Editing an antibody Fv against a glutathione transferase

A helical lysine stood out at this site on the target, a glutathione transferase from Protostomia, its charged tip and long greasy stem set among acidic and hydrophobic neighbours. The structures and binding effects described here were all inferred by computation, and none was measured.

Target sequence: MEYKFYYFPGRGLGEIARQIFALAGVHYEDIRVTQDKWPEIKPLMPFEQMPVLEVDGQQIPQSLAIARYLARKYGILI

Starting Fv: VH: QVQLQQSGTELKKPGASVKISCKATGYSITDYTFEWIKQRPGHGLEWIGEIDLEKDTINYNENFKGKATFTANTSSNTVYMQLSSLTSEDSAVYYCARSLFGFPPQYWGQGTLVTVSA VL: DIVMTQSQKFMSTSVGDRVSVTCKASQNVGYYLAWYQEKPGQSPKTLIYSATRRFSGVPDRFTGSASGTDFTLTITNVQSEDLAEYFCQQRRSTPYTFGGGTKLEIK

In silico complex, binder last:
Amino acid sequence: MEYKFYYFPGRGLGEIARQIFALAGVHYEDIRVTQDKWPEIKPLMPFEQMPVLEVDGQQIPQSLAIARYLARKYGILI
Amino acid sequence: QVQLQQSGTELKKPGASVKISCKATGYSITDYTFEWIKQRPGHGLEWIGEIDLEKDTINYNENFKGKATFTANTSSNTVYMQLSSLTSEDSAVYYCARSLFGFPPQYWGQGTLVTVSA
Amino acid sequence: DIVMTQSQKFMSTSVGDRVSVTCKASQNVGYYLAWYQEKPGQSPKTLIYSATRRFSGVPDRFTGSASGTDFTLTITNVQSEDLAEYFCQQRRSTPYTFGGGTKLEIK
Repeated sequence: MEYKFYYFPGRGLGEIARQIFALAGVHYEDIRVTQDKWPEIKPLMPFEQMPVLEVDGQQIPQSLAIARYLARKYGILI
Repeated sequence: QVQLQQSGTELKKPGASVKISCKATGYSITDYTFEWIKQRPGHGLEWIGEIDLEKDTINYNENFKGKATFTANTSSNTVYMQLSSLTSEDSAVYYCARSLFGFPPQYWGQGTLVTVSA
Repeated sequence: DIVMTQSQKFMSTSVGDRVSVTCKASQNVGYYLAWYQEKPGQSPKTLIYSATRRFSGVPDRFTGSASGTDFTLTITNVQSEDLAEYFCQQRRSTPYTFGGGTKLEIK
């Protein structure tokens, strides 16, 4: 599995997914989209929002859906 | 408006070299990736490689190592590809394209025709 | 290198038809697949990214789909301006290889 996680540089809605990756010991690419780059990629994101998780290139939007996906996959009760 | 303007048509002899420029307007080239693509009639598109100006890395298709060299000049907002030791196999249209965060290129240059003949 | 095969070199269709352009990867590329359109006299333009997602400004009649290593670009309600060559490209691993292209003619 290749994971790419797209969010702004700060904490926030993306932190839960980052913590699940850390607990599971799973590698992911942490793509921090700065505010000046966001308008350009916004149309390429589902619902024009972040966070987004790419799983082998397939985009999964929305922070809670991402957290549930990862928690189920790696056996973490949420 | 983001645009990529490439240098004009090149007529070259075998053994010469050529340097194709790709000038960006509407933004600074820093923090972006530029990809180079070759198009020969009947051979489709071929990925030559990329220069990632954020990570400061270059990745060449092995088939173009020693043939192609990528450089950039941030003060002129221009990326370059040099092709060395030209042969007739290098006759093609060459494109530069800009990508961001691993997505396919959002912007393409207009192409530069290189013709190599004796 | 990952080989991308577009077995249909030429296709002919009529305005209003449905046409499908196929592309096969020699190994698993996940959803790291793009489709490009090259109209006569113009630079290539990205149509589809992530195998199934339309790029900004691409009409809804263009749809990408994936099944294993088989990828399809489907054009419904074909228009005369869809006269172009279509290329797939895998973007999973470098070199980011293209398919050989499919030229679509409109009768």

Antibody residues carry H: or L: for the heavy or light chain, and target residues have no prefix. Numbering is sequential along each chain. Each variant was made from the baseline, the best design up to that point, and compared with it.

In the starting model, H:D31 paired with that lysine, K37, and H:R98 with E40. CDR-H3 laid hydrophobic side chains across Y6, I31, V33, I41, L44 and M45. The light chain met the L44 to P46 stretch and the turn around D56 and G57.

The variant H:F101W/L:R92M was predicted to bind much more weakly. In CDR-H3, H:F101 had rested against I31, V33, K37 and I41, with a backbone hydrogen bond to Y6, while L:R92 in CDR-L3 had formed a salt bridge with E2. The variant could not be placed reliably, so crowding by the larger indole remained only a guess.

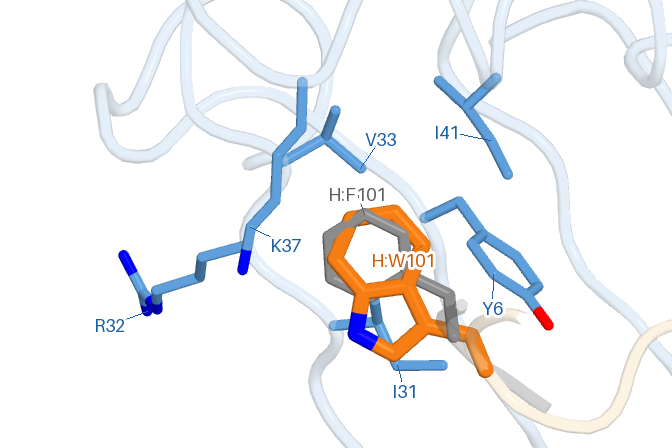
H:F101W near Y6, I31, V33, K37 and I41, with the old side chain gray, the new one orange and target residues blue. Each close-up shows one of several predicted models, with close polar atoms joined by dashes; the discussion ignores those that don't recur across predictions.

With H:F101L/L:R92Y, predicted binding was essentially unchanged. Leucine kept the bond to Y6 and the packing on I31, V33 and I41, though it no longer reached K37. The tyrosine only grazed E2. Apparently an aliphatic side chain could serve this patch, and the E2 salt bridge was dispensable in this setting. The starting design remained the baseline.

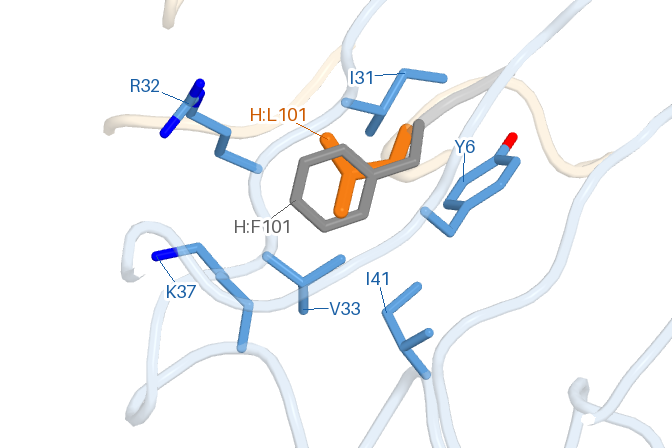
H:F101L beside Y6, I31, V33, K37 and I41.

The calculation favored L:Y49H/L:S56W. At framework position L:49, histidine preserved tyrosine's packing on L44 and its hydrogen bond to that residue's backbone. In CDR-L2, tryptophan lay against P43, which serine had scarcely reached. A broad ring on a proline plausibly buried more nonpolar surface, although the edits were not tested separately. Both were carried forward.

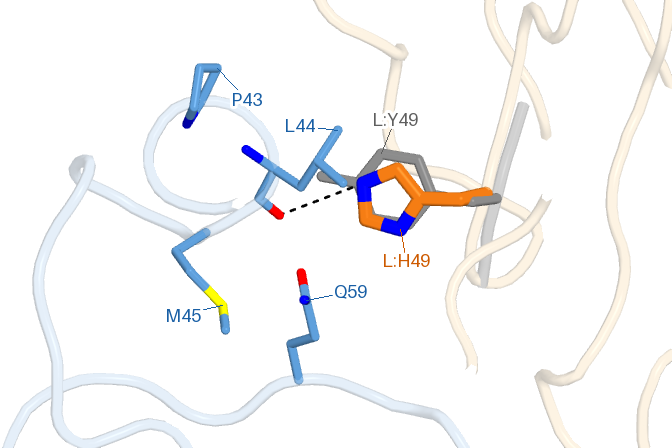
L:Y49H with P43, L44, M45 and Q59.

L:Y32N, in CDR-L1, was predicted to bind more tightly and joined the baseline. The tyrosine had spread over E2, K4, D56 and G57, hydrogen bonding to E2 and the G57 backbone. Asparagine simply bonded to the D56 backbone, and L:R92 regained its salt bridge with E2. The smaller residue may have suited this charged corner by leaving room for the arginine.

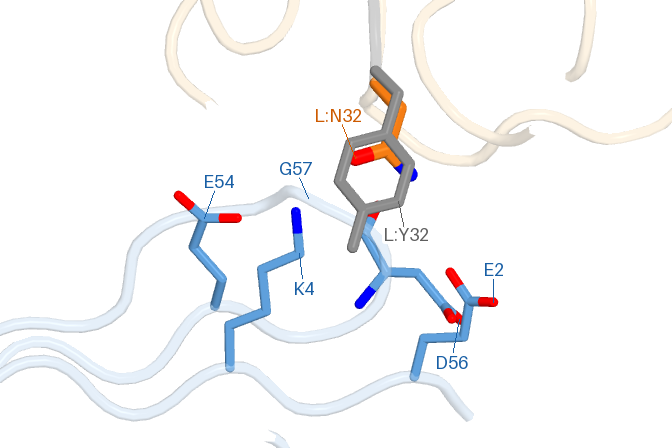
L:Y32N among E2, K4, E54, D56 and G57.

Predicted binding was reduced by H:F103Y in CDR-H3. Phenylalanine had nestled among Y6, I41, L44 and M45. The added hydroxyl found hydrogen bonds to E54 and Q59, but the ring left I41 and L:N32 lost its bond to D56. The new bonds probably did not repay the altered packing and the cost of stripping water from a hydroxyl.

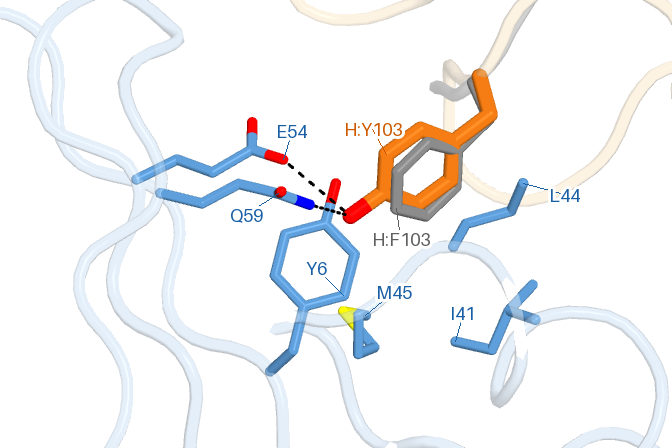
H:F103Y with Y6, I41, L44, M45, E54 and Q59.

The pair H:L100V/L:S50N was predicted to be harmless, with no real gain. In CDR-H3, the shorter valine gave up most of leucine's contact with K37, E40 and I41. In CDR-L2, asparagine bonded to E54 and the G57 backbone and pressed on Q59, all of which serine had only brushed. Loss and gain may have cancelled, and neither edit was kept.

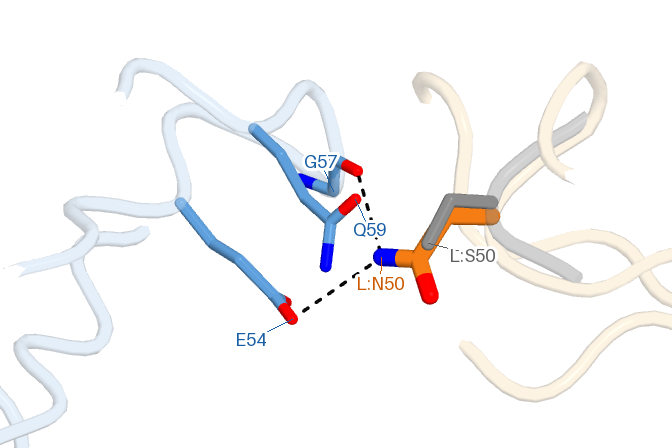
L:S50N facing E54, G57 and Q59.

For L:Y31I/L:H49F, predicted binding was far weaker. L:Y31 in CDR-L1 had covered G57 and Q58 while bonding backbone to backbone with D56. With isoleucine, that bond moved to G57 and the packing to Q59. Phenylalanine still touched L44 but had no side-chain donor for its backbone. The heavy chain also lost contacts with E40, suggesting a wider shift that either edit could have caused.

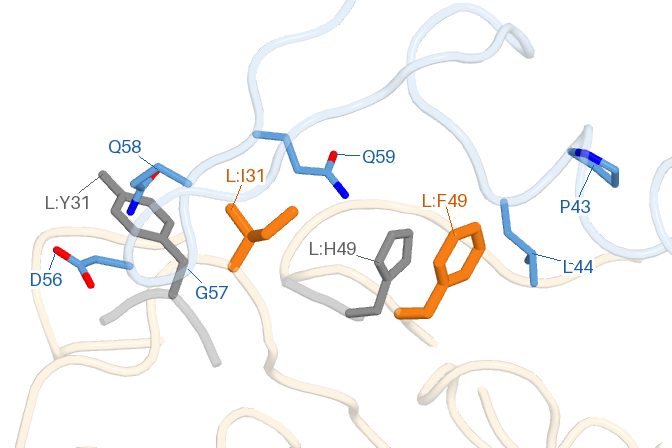
L:Y31I and L:H49F with L44, D56, G57, Q58 and Q59.

H:L100G/L:G30T was strongly disfavored by the calculation. Glycine abandoned leucine's packing on K37, E40 and I41, and H:F103 slipped off I41. In CDR-L1, threonine lay against D56 and bonded to its backbone, where glycine had made little contact, but L:N32 lost its own bond there. A cavity or a floppier CDR-H3 was a likely cost, though the threonine may have contributed.

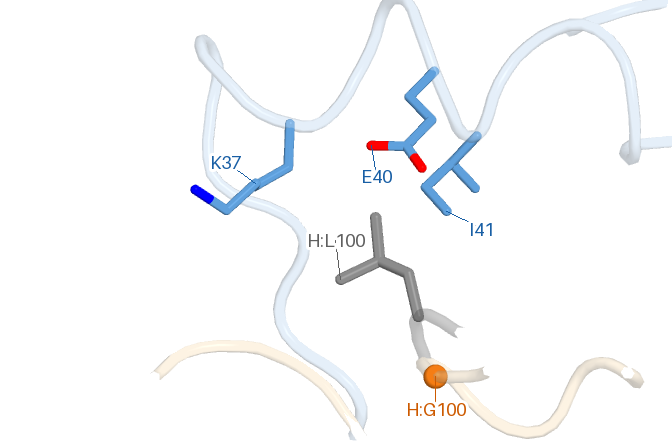
H:L100G beside K37, E40 and I41.

Predicted binding was weaker with L:N32Y/L:S50D. The restored tyrosine again spanned E2, K4, D56 and G57, replacing asparagine's bond to D56. Aspartate touched G57 but brought a negative charge close to E54. The result fitted the earlier preference for asparagine at L:32, perhaps compounded by repulsion.

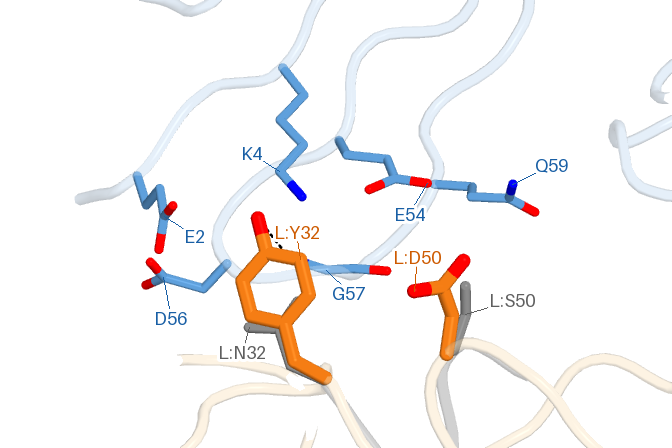
L:N32Y and L:S50D with E2, K4, E54, D56, G57 and Q59.

L:G30H/L:F55A was predicted to be helpful, and both edits entered the baseline. Histidine settled against D56, while alanine in CDR-L2 surrendered most of phenylalanine's contact with L44. L:R92 gained a salt bridge with D56 and L:S50 a bond to the G57 backbone, although H:Y32 let go of E40 and L:N32 of its D56 bond. The light chain may have seated better on the turn, but neither edit could be credited alone.

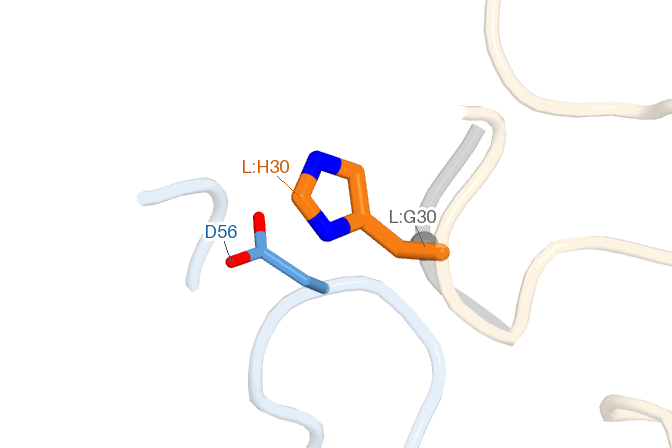
L:G30H next to D56.

The edits H:D31L/H:Q106Y greatly reduced predicted binding. In CDR-H1, leucine removed an awkward proximity between like charges at H:D31 and D36, but also the salt bridge and packing with K37. At the end of CDR-H3, tyrosine lost glutamine's contact with E40. H:E54 took up K37, while H:K55 parted from E29. The rearranged charge pairs seemed a poor substitute.

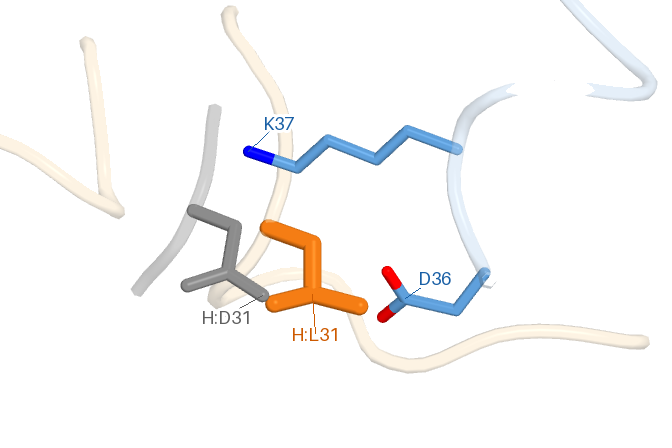
H:D31L near D36 and K37.

H:L100F/L:N32T was also predicted to bind far more weakly. Phenylalanine touched K37 and E40 as leucine had, and threonine, like asparagine in this baseline, only skimmed D56 and G57. Elsewhere, L:H49 lost its hydrogen bond to L44. These modest changes did not explain so large a drop.

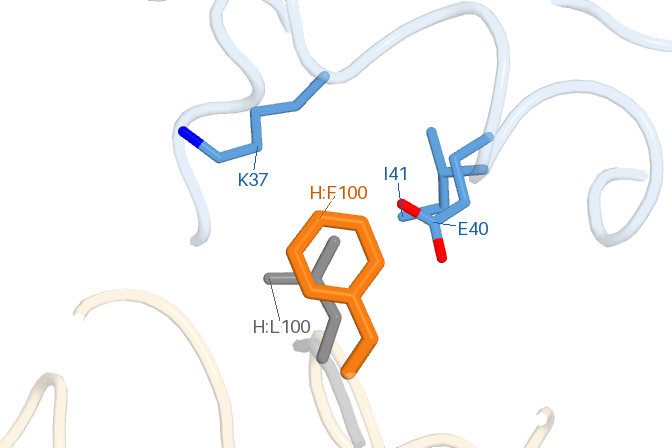
H:L100F with K37, E40 and I41.

On its own, H:K55Y in CDR-H2 was predicted to be very harmful. Lysine had formed a salt bridge with E29, whereas tyrosine found no stable partner. H:Y32 also came away from K37, and L:S50 from the G57 backbone. The charge pair probably helped hold the whole Fv in position.

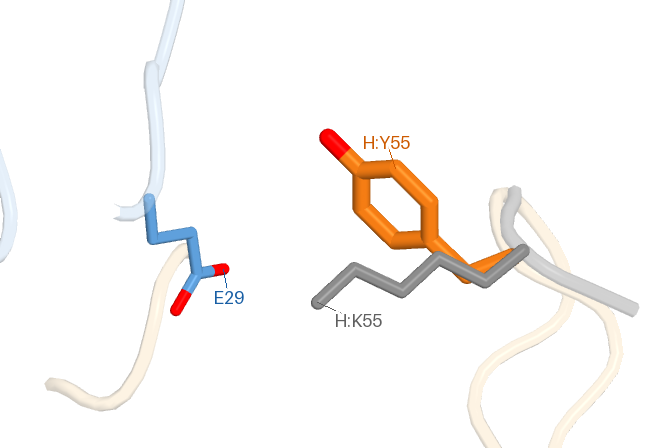
H:K55Y opposite E29.

The calculation heavily disfavored L:H49Y/L:R53N. Tyrosine made the same kinds of contact with L44 as histidine. In CDR-L2, asparagine retained arginine's hydrogen bond to Q59 but not its packing on P46. That pointed to the value of arginine's long stem, although undoing L:Y49H may also have mattered.

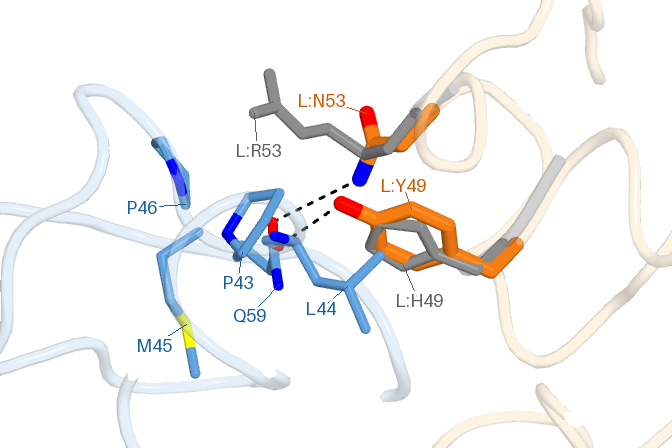
L:H49Y and L:R53N with L44, P46 and Q59.

L:N32P left predicted binding much weaker. Proline pressed on G57, which asparagine had only skimmed, but the hydrogen bonds from L:Y31 to D56, L:H49 to L44 and L:S50 to G57 disappeared. Its rigid ring and missing backbone NH probably distorted CDR-L1 and shifted the light chain.

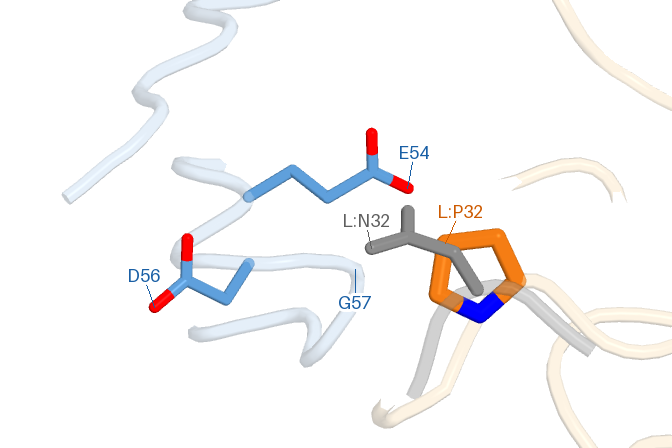
L:N32P beside E54, D56 and G57.

With H:F101V/L:Y31N, predicted binding was sharply reduced. The edits replaced the ring lying on I31, V33, K37 and I41 and the one covering G57 and Q58. No dependable model of the complex emerged, so the new contacts were unknown. Valine may have been too short where leucine had sufficed, but the loss of L:Y31 could equally have been responsible.

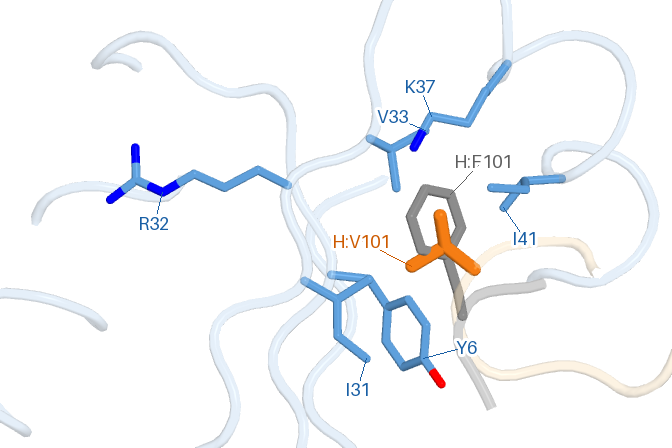
H:F101V with Y6, I31, V33, K37 and I41.

The best design overall therefore carried L:G30H/L:Y32N/L:Y49H/L:F55A/L:S56W, with the heavy chain untouched. It was predicted to bind much more tightly than the start, and its interface was modelled with confidence. There, L:W56 covered both P43 and L44 and hydrogen bonded to the E40 backbone.

Final Fv: VH: QVQLQQSGTELKKPGASVKISCKATGYSITDYTFEWIKQRPGHGLEWIGEIDLEKDTINYNENFKGKATFTANTSSNTVYMQLSSLTSEDSAVYYCARSLFGFPPQYWGQGTLVTVSA VL: DIVMTQSQKFMSTSVGDRVSVTCKASQNVHYNLAWYQEKPGQSPKTLIHSATRRAWGVPDRFTGSASGTDFTLTITNVQSEDLAEYFCQQRRSTPYTFGGGTKLEIK

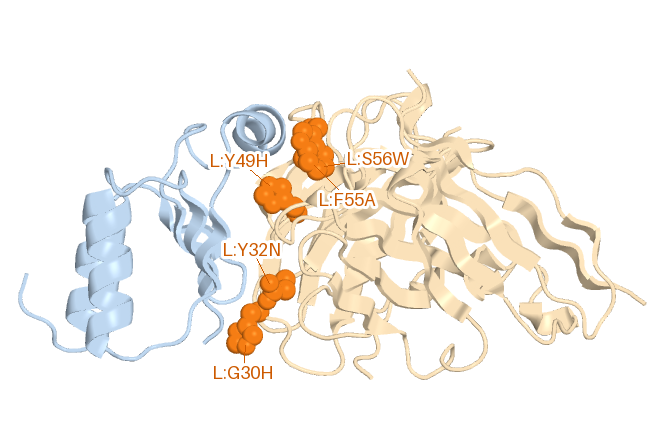
The whole final complex, with the target pale blue, the Fv pale orange and side chains that differ from the start as orange spheres.

Taken together, the predictions favored a hydrophobic CDR-H3 centre: phenylalanine or leucine at H:101, phenylalanine at H:103 and a medium aliphatic residue at H:100. Around it they favored complementary charges, most clearly H:K55 against E29, along with H:D31 against K37 and the untested H:R98 against E40. On the light chain, they favored L:H30 and L:Y31 on the D56 turn, asparagine at L:32, a ring able to donate a hydrogen bond at L:49, a long arginine at L:53, and tryptophan at L:56 alongside a small L:55.

Single edits argued against a hydroxyl at H:103, proline or tyrosine at L:32, and giving up the charge at H:55. Paired edits argued less firmly against an acid near E54, glycine or phenylalanine at H:100, and tryptophan or valine at H:101. Extra hydrogen bonds alone did not improve predicted binding, and the favored designs kept the central packing and its flanking charge pairs intact.